Interviewer: Let's put the two sequences down first, with residues numbered straight along each chain. The target is a bacterial DNA-entry nuclease: MTHDIVATISKSDFPETAQHIQDAIKNGHPDIVTISRLKATERRAESLKGIATKKGFDRDEWPMAIFKEGGKGASVRYISPSDNRGAGAAIMHALKGKLKDTRVLFRIID
The starting design is an antibody Fv, heavy chain then light chain: VH: QVQLQQPGAELVQPGTSVRLSCKASGYTFTSHFIHWVKQRPGQGLEWIGEIFAIPVITNYNEKFKTKATLTVDKSSSTAYMQLSSLTSEDSAVYYCTRGDKDANVFQYWGQGTLVTVSA VL: DIQMTQSPASLSASVGETVTITCRASGNVDDYVAWYQQKQGKSPQLLVYNTNTLADGVPSRFSGSESGTQYSLKINSLQPEDFGSYYCQHTLYPPYTFGSGTKLELK

The two are predicted to dock like this:
């Protein structure tokens, strides 16, 4: 096994985030990611470097900046703020209490 | 500028309920958890719980799960905490604070609401 | 639940001295430890997060460190405005428990 836990994202609840993750994985981004919260701000700055904000949208990242595999070269997509923030909160809730270096397999359900 | 606005005081009767408010401004309300913290006079800080607006996600300190109920009104950017079955042990200052999205860092605090429970 | 055992409960020191306040976590918190200052009648103010990162505007005389499950806040060259209460907190997962506090009094 190359992962320690499985996390799921509901496509019915978060269609834009789920589609972005699926597309990113098809394009060669990992579906197994490693928790590394302490460097998240730096990784987010690197992943969003040169990608302008867009009114009415958030810049979604896969892998997310809370993962070691995030940062420079991450897939970035403009999605609605409600989808992005709701999915982000759900993911952070699912990962509460999981230690750094925990490997997480993400699966899209529905 | 991020602000969390709380009423200064509430005087309440034992056995009743009170709903405390925390009005957020200066940031997107639906993008962060709001946390609640209790401080009895001359004593330390106790984390009560947290709430996220959309989807509604709550986590409670087990100690408070039957005492406190957290809700939000996203149209007014206001978080609420209802305290039920009030006793003198509930007399305290109650703070709301915003968690930072990266690390649950409590940078921004309301000024606190002093709840006094007296017969 | 992770408990944060803070010491000392109170501490008296003179301006110019260096003081250290400690917290022991009852389990692994992955260095998600914050420190707060609270002046009497005021809200807590964040000093340090993630063990050793200073919050914006906090003077460099404050520093945080760790050794295993023990976390420390150090105040170099104590100033009159540094008196008040100090609290540690872990922020890894709920409940995000606080230490019992340290009251720092200037002589």
């Amino acid at each position: 096994m190359t992962h320690d836990i499985v996390a799921t994202i509901s496509k019915s609840d978060f269609p834009e985030t789920a589609q972005h993750i699926q597309d990113a994985i098809k394009n060669g981004h990992p579906d197994i990611v490693t928790i590394s919260r302490l460097k998240a701000t730096e990784r987010r700055a690197e992943s969003l470097k040169g990608i302008a904000t867009k009114k009415g949208f958030d810049r979604d990242e896969w892998p997310m900046a809370i993962f070691k595999e995030g940062g420079k070269g991450a897939s970035v997509r403009y999605i609605s703020p409600s989808d992005n923030r709701g999915a982000g909160a759900a993911i952070m809730h699912a990962l509460k209490g999981k230690l750094k270096d925990t490997r997480v397999l993400f699966r899209i359900i529905d | 500028q991020v602000q969390l606005q709380q009423p200064g005081a509430e005087l309440v009767q034992p056995g009743t309920s009170v709903r405390l408010s925390c009005k957020a401004s200066g940031y997107t309300f639906t993008s962060h958890f709001i946390h609640w913290v209790k401080q009895r006079p001359g004593q330390g800080l106790e984390w009560i719980g947290e709430i996220f607006a959309i989807p509604v996600i709550t986590n409670y300190n087990e100690k408070f799960k039957t005492k406190a109920t957290l809700t939000v009104d996203k149209s007014s950017s206001t978080a609420y905490m209802q305290l039920s079955s009030l006793t003198s042990e509930d007399s305290a200052v109650y703070y709301c604070t915003r968690g930072d999205k990266d690390a649950n860092v409590f940078q921004y605090w309301g000024q606190g609401t002093l709840v006094t429970v007296s017969a | 639940d992770i408990q944060m055992t803070q010491s000392p409960a109170s501490l008296s020191a003179s301006v110019g001295e260096t003081v250290t306040i400690t917290c022991r976590a009852s389990g692994n918190v992955d260095d998600y430890v914050a420190w707060y200052q609270q002046k009497q009648g005021k809200s807590p103010q964040l000093l340090v997060y993630n063990t050793n990162t200073l919050a914006d505007g906090v003077p460099s005389r404050f520093s945080g460190s760790e050794s295993g499950t023990q976390y420390s806040l150090k105040i170099n060259s104590l100033q009159p405005e540094d008196f008040g209460s100090y609290y540690c907190q872990h922020t890894l997962y709920p409940p995000y428990t606080f230490g019992s506090g340290t009251k720092l009094e200037l002589k």

Interviewer: Where on the target does the antibody sit?

Designer: On a surface rich in positive charge. The target's R37, K39, K96, K98 and K100 lie in loops, and its R44 and R85 in helices. Among them are small or greasy residues such as A89, L38 and L99, plus H93 and one acid, E42. At the start, heavy E50 forms a salt bridge with K96 and heavy D102 one with R44. Heavy F52 rests against R85 and A89, while the light chain covers R37, L38 and the 96–100 loop.

Interviewer: How firmly should a reader take what follows?

Designer: Structures and effects alike are computed by a structural model, not measured; they are likely, but nobody has verified them.

Interviewer: The first step is heavy K101L, in CDR-H3. What does K101 do?

Designer: Very little: it only grazes the target's M92. The swap trades a long positive side chain for a greasy one, and it is disfavored by the calculation. The model finds no dependable placement for the variant, so the contacts don't explain the result. The working design is still the starting one.

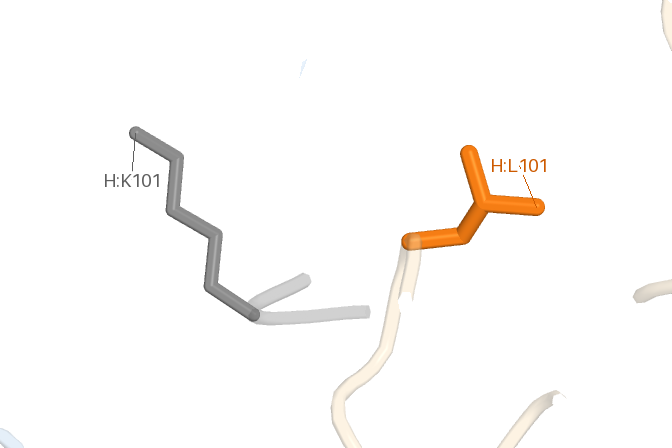
Heavy K101L laid onto the earlier design's pose, with the old side chain in gray and the new one in orange; no target residue, which would be blue, is close enough to be drawn. The close-ups each come from a single predicted structure, whose polar contacts are dashed; some don't hold up in repeat predictions, and the text doesn't count them.

Interviewer: Next is light Y32M, in CDR-L1.

Designer: Y32 lies across the target's R37 and L38. Replacing it with methionine is predicted to boost binding, so M32 enters the working design. M32 keeps R37 but gives up L38. Nearby, light D30 gains a salt bridge with R37, and light N28 now touches L99. Perhaps the less bulky methionine leaves R37 freer to pair with D30.

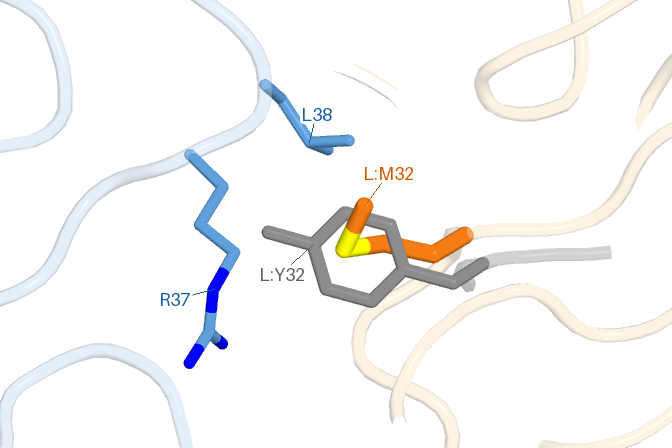
Light Y32M beside the target's R37 and L38.

Interviewer: Then heavy F52P, in CDR-H2.

Designer: In the working design, F52 lays its aromatic ring against the target's A89. The proline version is far inferior by the score, and F52 stays. No reliable pose comes out for P52. A likely reason is that proline is smaller and has no aromatic ring to cover A89.

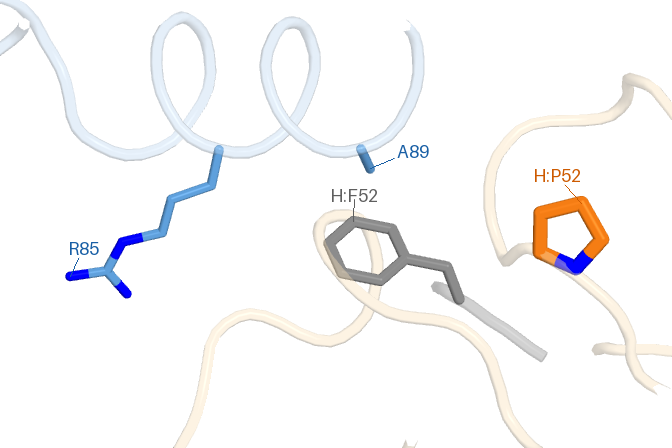
Heavy F52P near the target's R85 and A89.

Interviewer: Back to the light chain for D30I, also in CDR-L1.

Designer: D30 is busy. It pairs with the target's R37, hydrogen-bonds to the backbone of K100 and lies against L99 and K100. Isoleucine there is strongly disfavored by the calculation, so D30 remains. The variant has no trustworthy pose, but the chemistry is suggestive: isoleucine has neither the negative charge for R37 nor a polar group for K100.

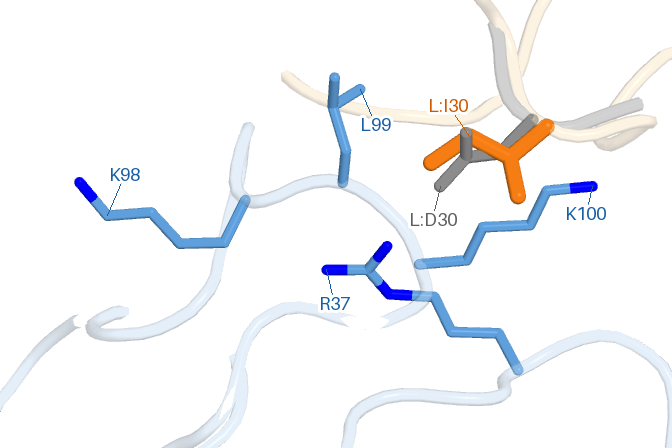
Light D30I laid onto the earlier design's pose, with the target's R37, K98, L99 and K100.

Interviewer: This step makes two swaps, heavy I54H in CDR-H2 and light D31W in CDR-L1.

Designer: I54 just brushes the target's G86, and D31 rests against L38. Together the swaps are predicted to diminish binding, and neither is kept. H54 and W31 touch the same target residues as before, so the contacts don't explain the drop, nor can it be assigned to one swap.

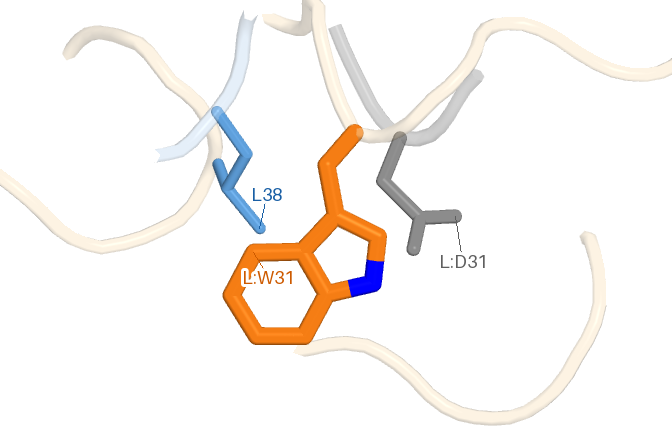
Light D31W beside the target's L38.

Interviewer: And light Y93E, in CDR-L3?

Designer: Y93 lies against the target's K96 and G97. The glutamate version is superior by the score and becomes the working design. E93 itself keeps only G97, and the D30–R37 salt bridge drops out. In exchange, light L92 reaches G97, heavy T28 meets R85 and heavy D102 meets A40. A negative charge plausibly suits this lysine-rich loop, though the model shows no salt bridge from E93.

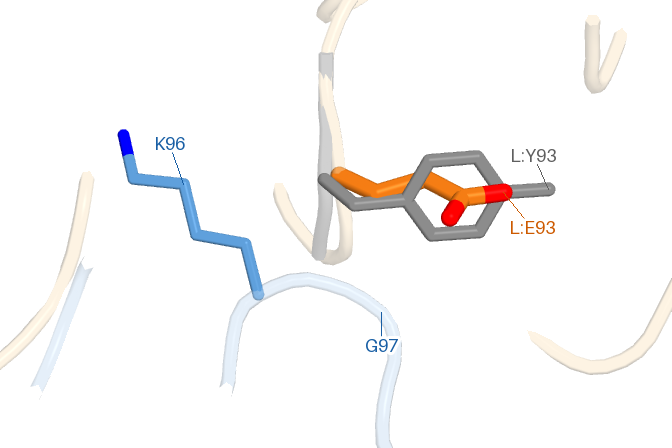
Light Y93E beside the target's K96 and G97.

Interviewer: Now light T53R, in CDR-L2.

Designer: T53 has no steady contact with the target. Arginine is favored by the calculation, and R53 is carried forward. Its side chain hydrogen-bonds to the backbone of the target's L38 and forms a salt bridge with E42. The likely gain is a positive charge meeting a rare acid on this basic surface. Heavy T28 also picks up a hydrogen bond to R85.

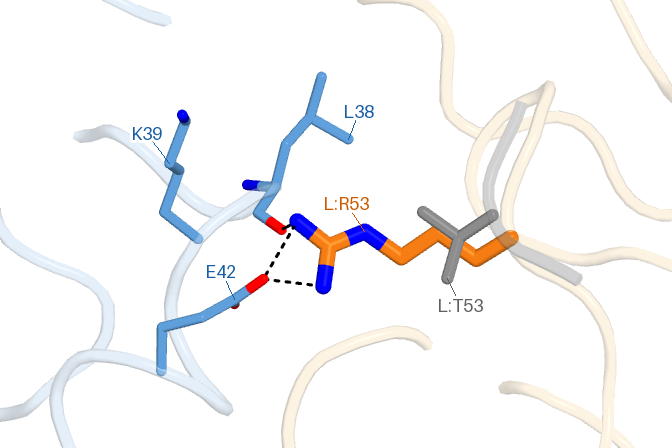
Light T53R near the target's L38, K39 and E42.

Interviewer: Heavy K101L returns, this time together with light L92F in CDR-L3.

Designer: K101 still only skims the target's M92, while L92 lies against G97 and L99. This pair is predicted to boost binding, and both swaps join the working design. L101 now sits against A89, and F92 covers G97, K98 and L99. The larger aromatic ring may account for the wider coverage, but the pair's gain can't be divided between the swaps. The hydrogen bond from heavy T28 to R85 is lost.

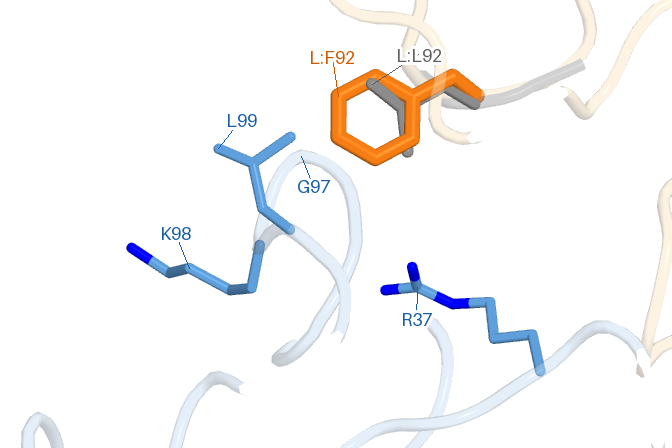
Light L92F near the target's R37, G97, K98 and L99.

Interviewer: Three heavy-chain swaps come next: F33Y in CDR-H1, I57L in CDR-H2 and D102E in CDR-H3.

Designer: F33 has no steady contact, I57 lies against the target's A89 and H93, and D102 holds R44 in a salt bridge. The trio is superior by the score, and all three are kept. Y33 hydrogen-bonds to H93 and covers both H93 and K96. L57 keeps the contacts of I57. E102 keeps R44 and also reaches I66 and M92, plausibly because glutamate is longer than aspartate. Heavy N104 gains a hydrogen bond to K96, though heavy S31 stops resting against R85. Which swap matters most is open.

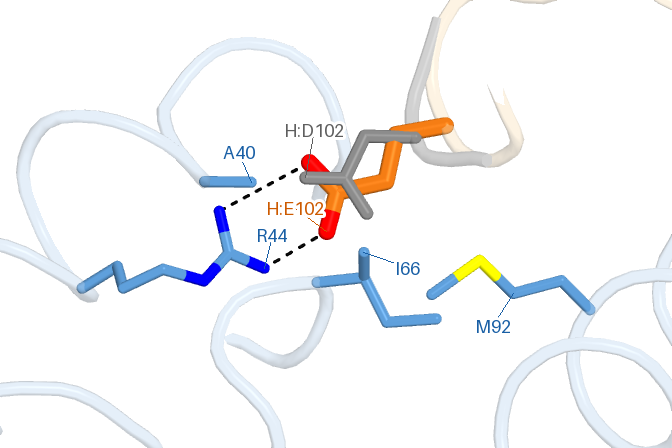
Heavy D102E near the target's A40, R44, I66 and M92.

Interviewer: Heavy F52 comes up again, now as F52Y.

Designer: F52 is still against the target's A89. With tyrosine, the calculation sees essentially no difference, so the working design keeps F52. Y52 covers A89 just as F52 does. That fits the idea that the aromatic ring counts here and the added hydroxyl brings little.

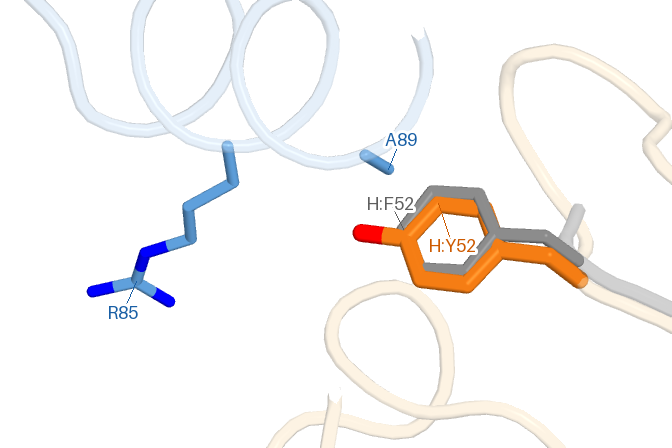
Heavy F52Y near the target's R85 and A89.

Interviewer: What about glutamine at the same place, heavy F52Q?

Designer: The residue being replaced is the same ring against the target's A89. Glutamine is predicted to diminish binding greatly, and F52 stays. Q52 merely grazes R85, and the whole pose shifts. Heavy Y33 loses its hold on H93, while light D31 gains a salt bridge with K100. The likely cause is that a polar, non-aromatic side chain can't replace the ring on A89.

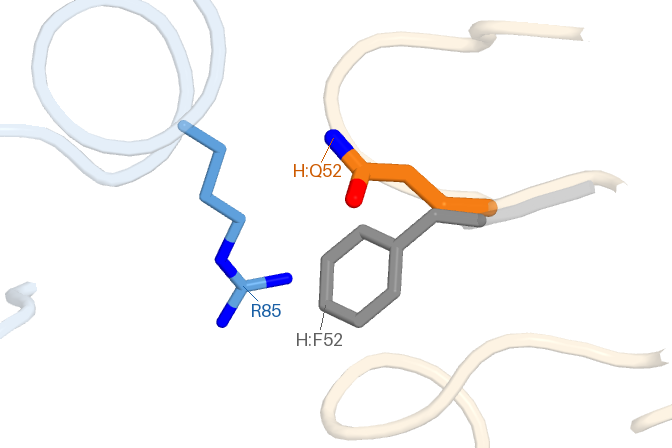
Heavy F52Q near the target's R85, with the old binder laid onto the new pose.

Interviewer: Two swaps in CDR-H2 now, heavy E50D and heavy P55L.

Designer: E50 makes the salt bridge with the target's K96, and P55 nestles against F14 and G86. The double swap is strongly disfavored by the calculation, and neither change is adopted. D50 has no steady contact, and L55 keeps G86 but loses F14. The hydrogen bonds from heavy S31 to R85 and heavy N104 to K96 go too. Aspartate's shorter side chain may fail to reach K96, but this step can't say how much each swap costs.

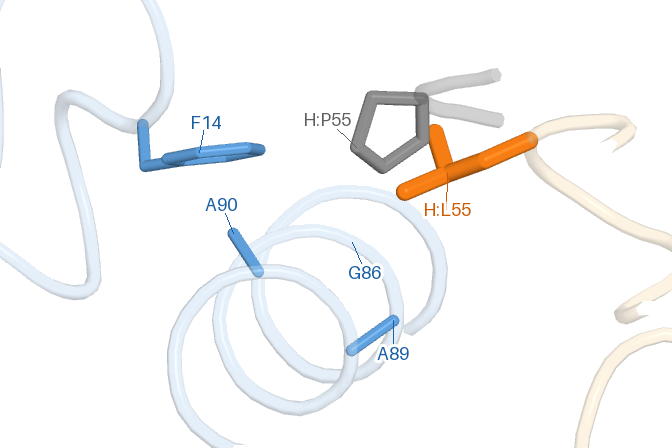
Heavy P55L near the target's F14, G86, A89 and A90.

Interviewer: Another trio: heavy Y33L, heavy E102W and light F92M.

Designer: Y33 holds the target's H93 and covers K96, E102 pairs with R44 and touches I66 and M92, and F92 covers G97, K98 and L99. The combination is far inferior by the score, and the working design is unchanged. L33 scarcely meets K96, W102 sits against M64 and I66, and M92 on the light chain keeps the old contacts of F92. A fair inference is that leucine can't hydrogen-bond to H93 and tryptophan has no charge for R44. The shares of the loss remain unknown.

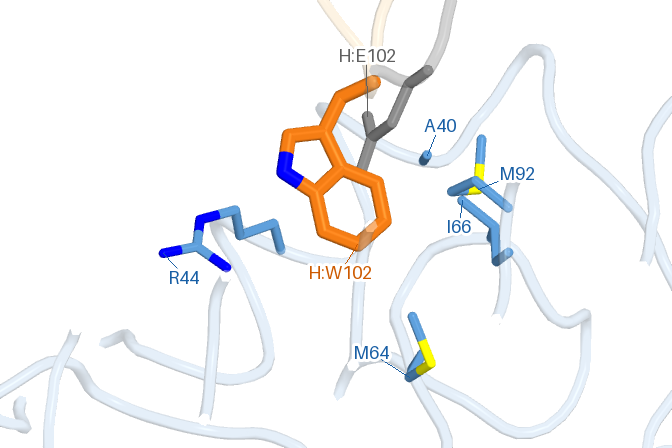
Heavy E102W near the target's A40, R44, M64, I66 and M92.

Interviewer: Three more in the heavy chain: L57V, T58P and L101F.

Designer: L57 lies against the target's A89 and H93, T58 hydrogen-bonds to H93 through its own backbone, and L101 rests on A89. Together these swaps are predicted to diminish binding by a wide margin, and none is kept. V57 and P58 have no steady contact, and F101 moves to G88 and M92. Valine's smaller size may contribute, but the three effects can't be separated.

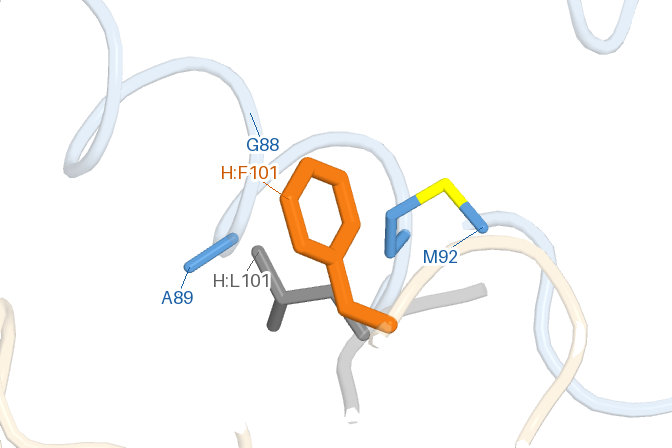
Heavy L101F near the target's G88, A89 and M92.

Interviewer: Heavy E50D now comes by itself.

Designer: E50 is the salt-bridge partner of the target's K96. The single swap is disfavored by the calculation, less severely than the double swap with P55L, and E50 stays. D50 again has no steady contact, and heavy Y33 loses its contacts with H93 and K96. Both side chains are negative, so the shorter reach of aspartate is the likely problem.

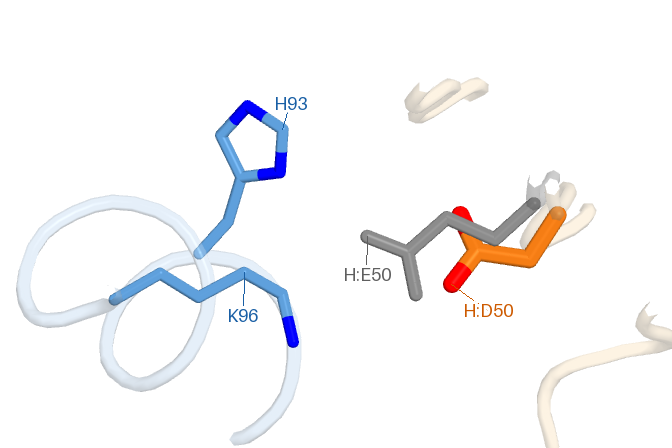
Heavy E50D near the target's H93 and K96.

Interviewer: Next, heavy S31Y in CDR-H1, I54P in CDR-H2 and N104V in CDR-H3, all at once.

Designer: S31 hydrogen-bonds to the target's R85, I54 hardly meets G86, and N104 hydrogen-bonds to K96. The trio comes out level with the working design, which is left as it is. Y31 lies against P81 and R85, P54 is as marginal as I54, and V104 has no steady contact. The broader surface of Y31 may offset lost hydrogen bonds, but a combined result can't show that.

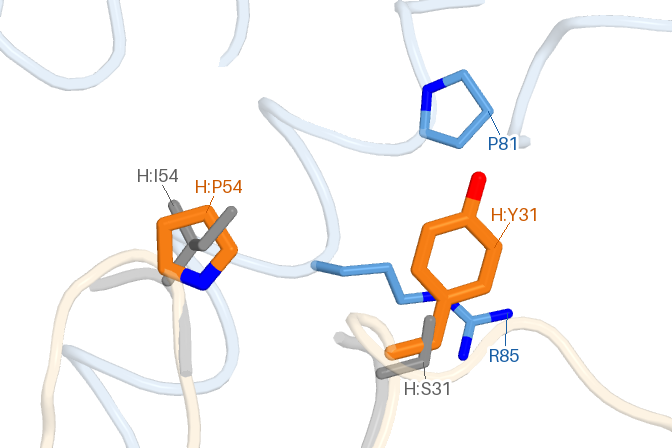
Heavy S31Y and I54P, with the target's P81 and R85.

Interviewer: And heavy Y33S?

Designer: Y33 hydrogen-bonds to the target's H93 and lies against H93 and K96. Serine is far inferior by the score, so Y33 stays. S33 makes no steady contact, and the hydrogen bonds from heavy S31 to R85 and heavy N104 to K96 disappear as well. Serine is probably too small to replace the tyrosine.

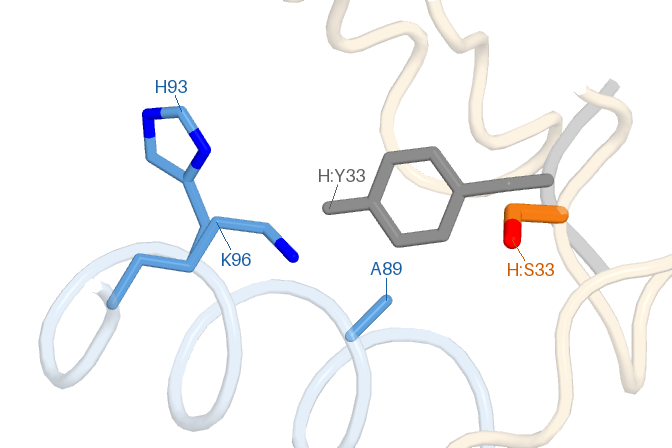
Heavy Y33S near the target's A89, H93 and K96.

Interviewer: Then heavy Y33R, a large side chain with a charge.

Designer: It replaces the same tyrosine contacts with the target's H93 and K96. Arginine is predicted to diminish binding, though less than serine does, and Y33 is retained. R33 hydrogen-bonds to the backbone of A89 but lies close to K96. Two positive charges side by side are a likely penalty.

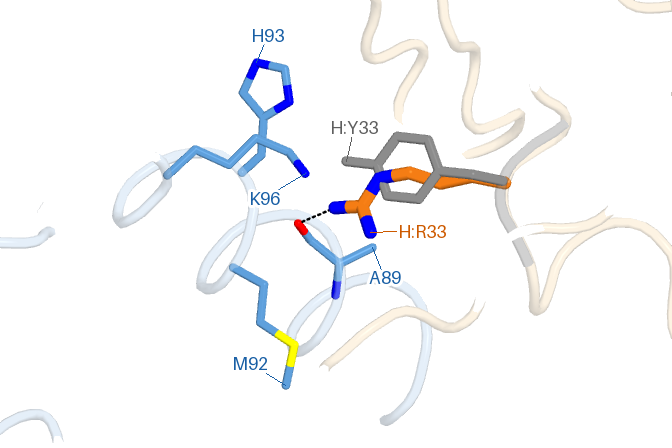
Heavy Y33R near the target's A89, M92, H93 and K96.

Interviewer: So which design stands at the end?

Designer: The one that took on heavy F33Y, I57L and D102E, on top of heavy K101L and light Y32M, T53R, L92F and Y93E. By the score it is far superior to the start, and its modelled interface is confident. Heavy chain then light chain, it reads: VH: QVQLQQPGAELVQPGTSVRLSCKASGYTFTSHYIHWVKQRPGQGLEWIGEIFAIPVLTNYNEKFKTKATLTVDKSSSTAYMQLSSLTSEDSAVYYCTRGDLEANVFQYWGQGTLVTVSA VL: DIQMTQSPASLSASVGETVTITCRASGNVDDMVAWYQQKQGKSPQLLVYNTNRLADGVPSRFSGSESGTQYSLKINSLQPEDFGSYYCQHTFEPPYTFGSGTKLELK

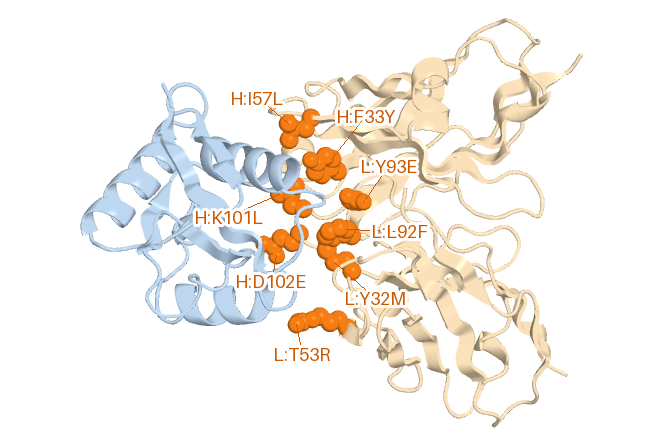
The whole final complex, with the target in pale blue, the binder in pale orange and the side chains that differ from the start as orange spheres.

Interviewer: What does this target want from a binder?

Designer: The predictions favor acids placed to meet its basic residues. Light D30 serves R37 and K100, and isoleucine there is costly. Heavy E50 serves K96, and even aspartate loses ground, so reach matters as well as charge. Light E93 is preferred to tyrosine, even without a visible salt bridge. Heavy E102 pairs with R44, but its own contribution was never isolated.

Interviewer: And away from the acids?

Designer: Heavy 52 wants an aromatic ring over A89: phenylalanine and tyrosine rank alike, while proline and glutamine fall far behind. Heavy 33 favors tyrosine, which can both cover H93 and K96 and hydrogen-bond to H93; serine and arginine each rank lower. On the light chain, methionine is preferred to tyrosine at 32, and arginine to threonine at 53, where it finds E42.

Interviewer: Where should a reader stay cautious?

Designer: Wherever swaps came together. Heavy L57 and L101 and light F92 belong to the best design, but their separate values are unknown, and K101L alone ranked worse in the starting design. Heavy P55 looks worth keeping, since adding P55L to E50D ranked lower than E50D alone. Heavy 31, 54 and 104 tolerated a joint change, which doesn't prove each is free to vary.

Interviewer: And what is best avoided?

Designer: The predictions advise against a positive charge beside K96, a shortened acid at heavy 50, loss of the acid at light 30, and loss of the ring at heavy 52. A positive side chain looks useful only where it can find the target's lone nearby acid, as light R53 does with E42.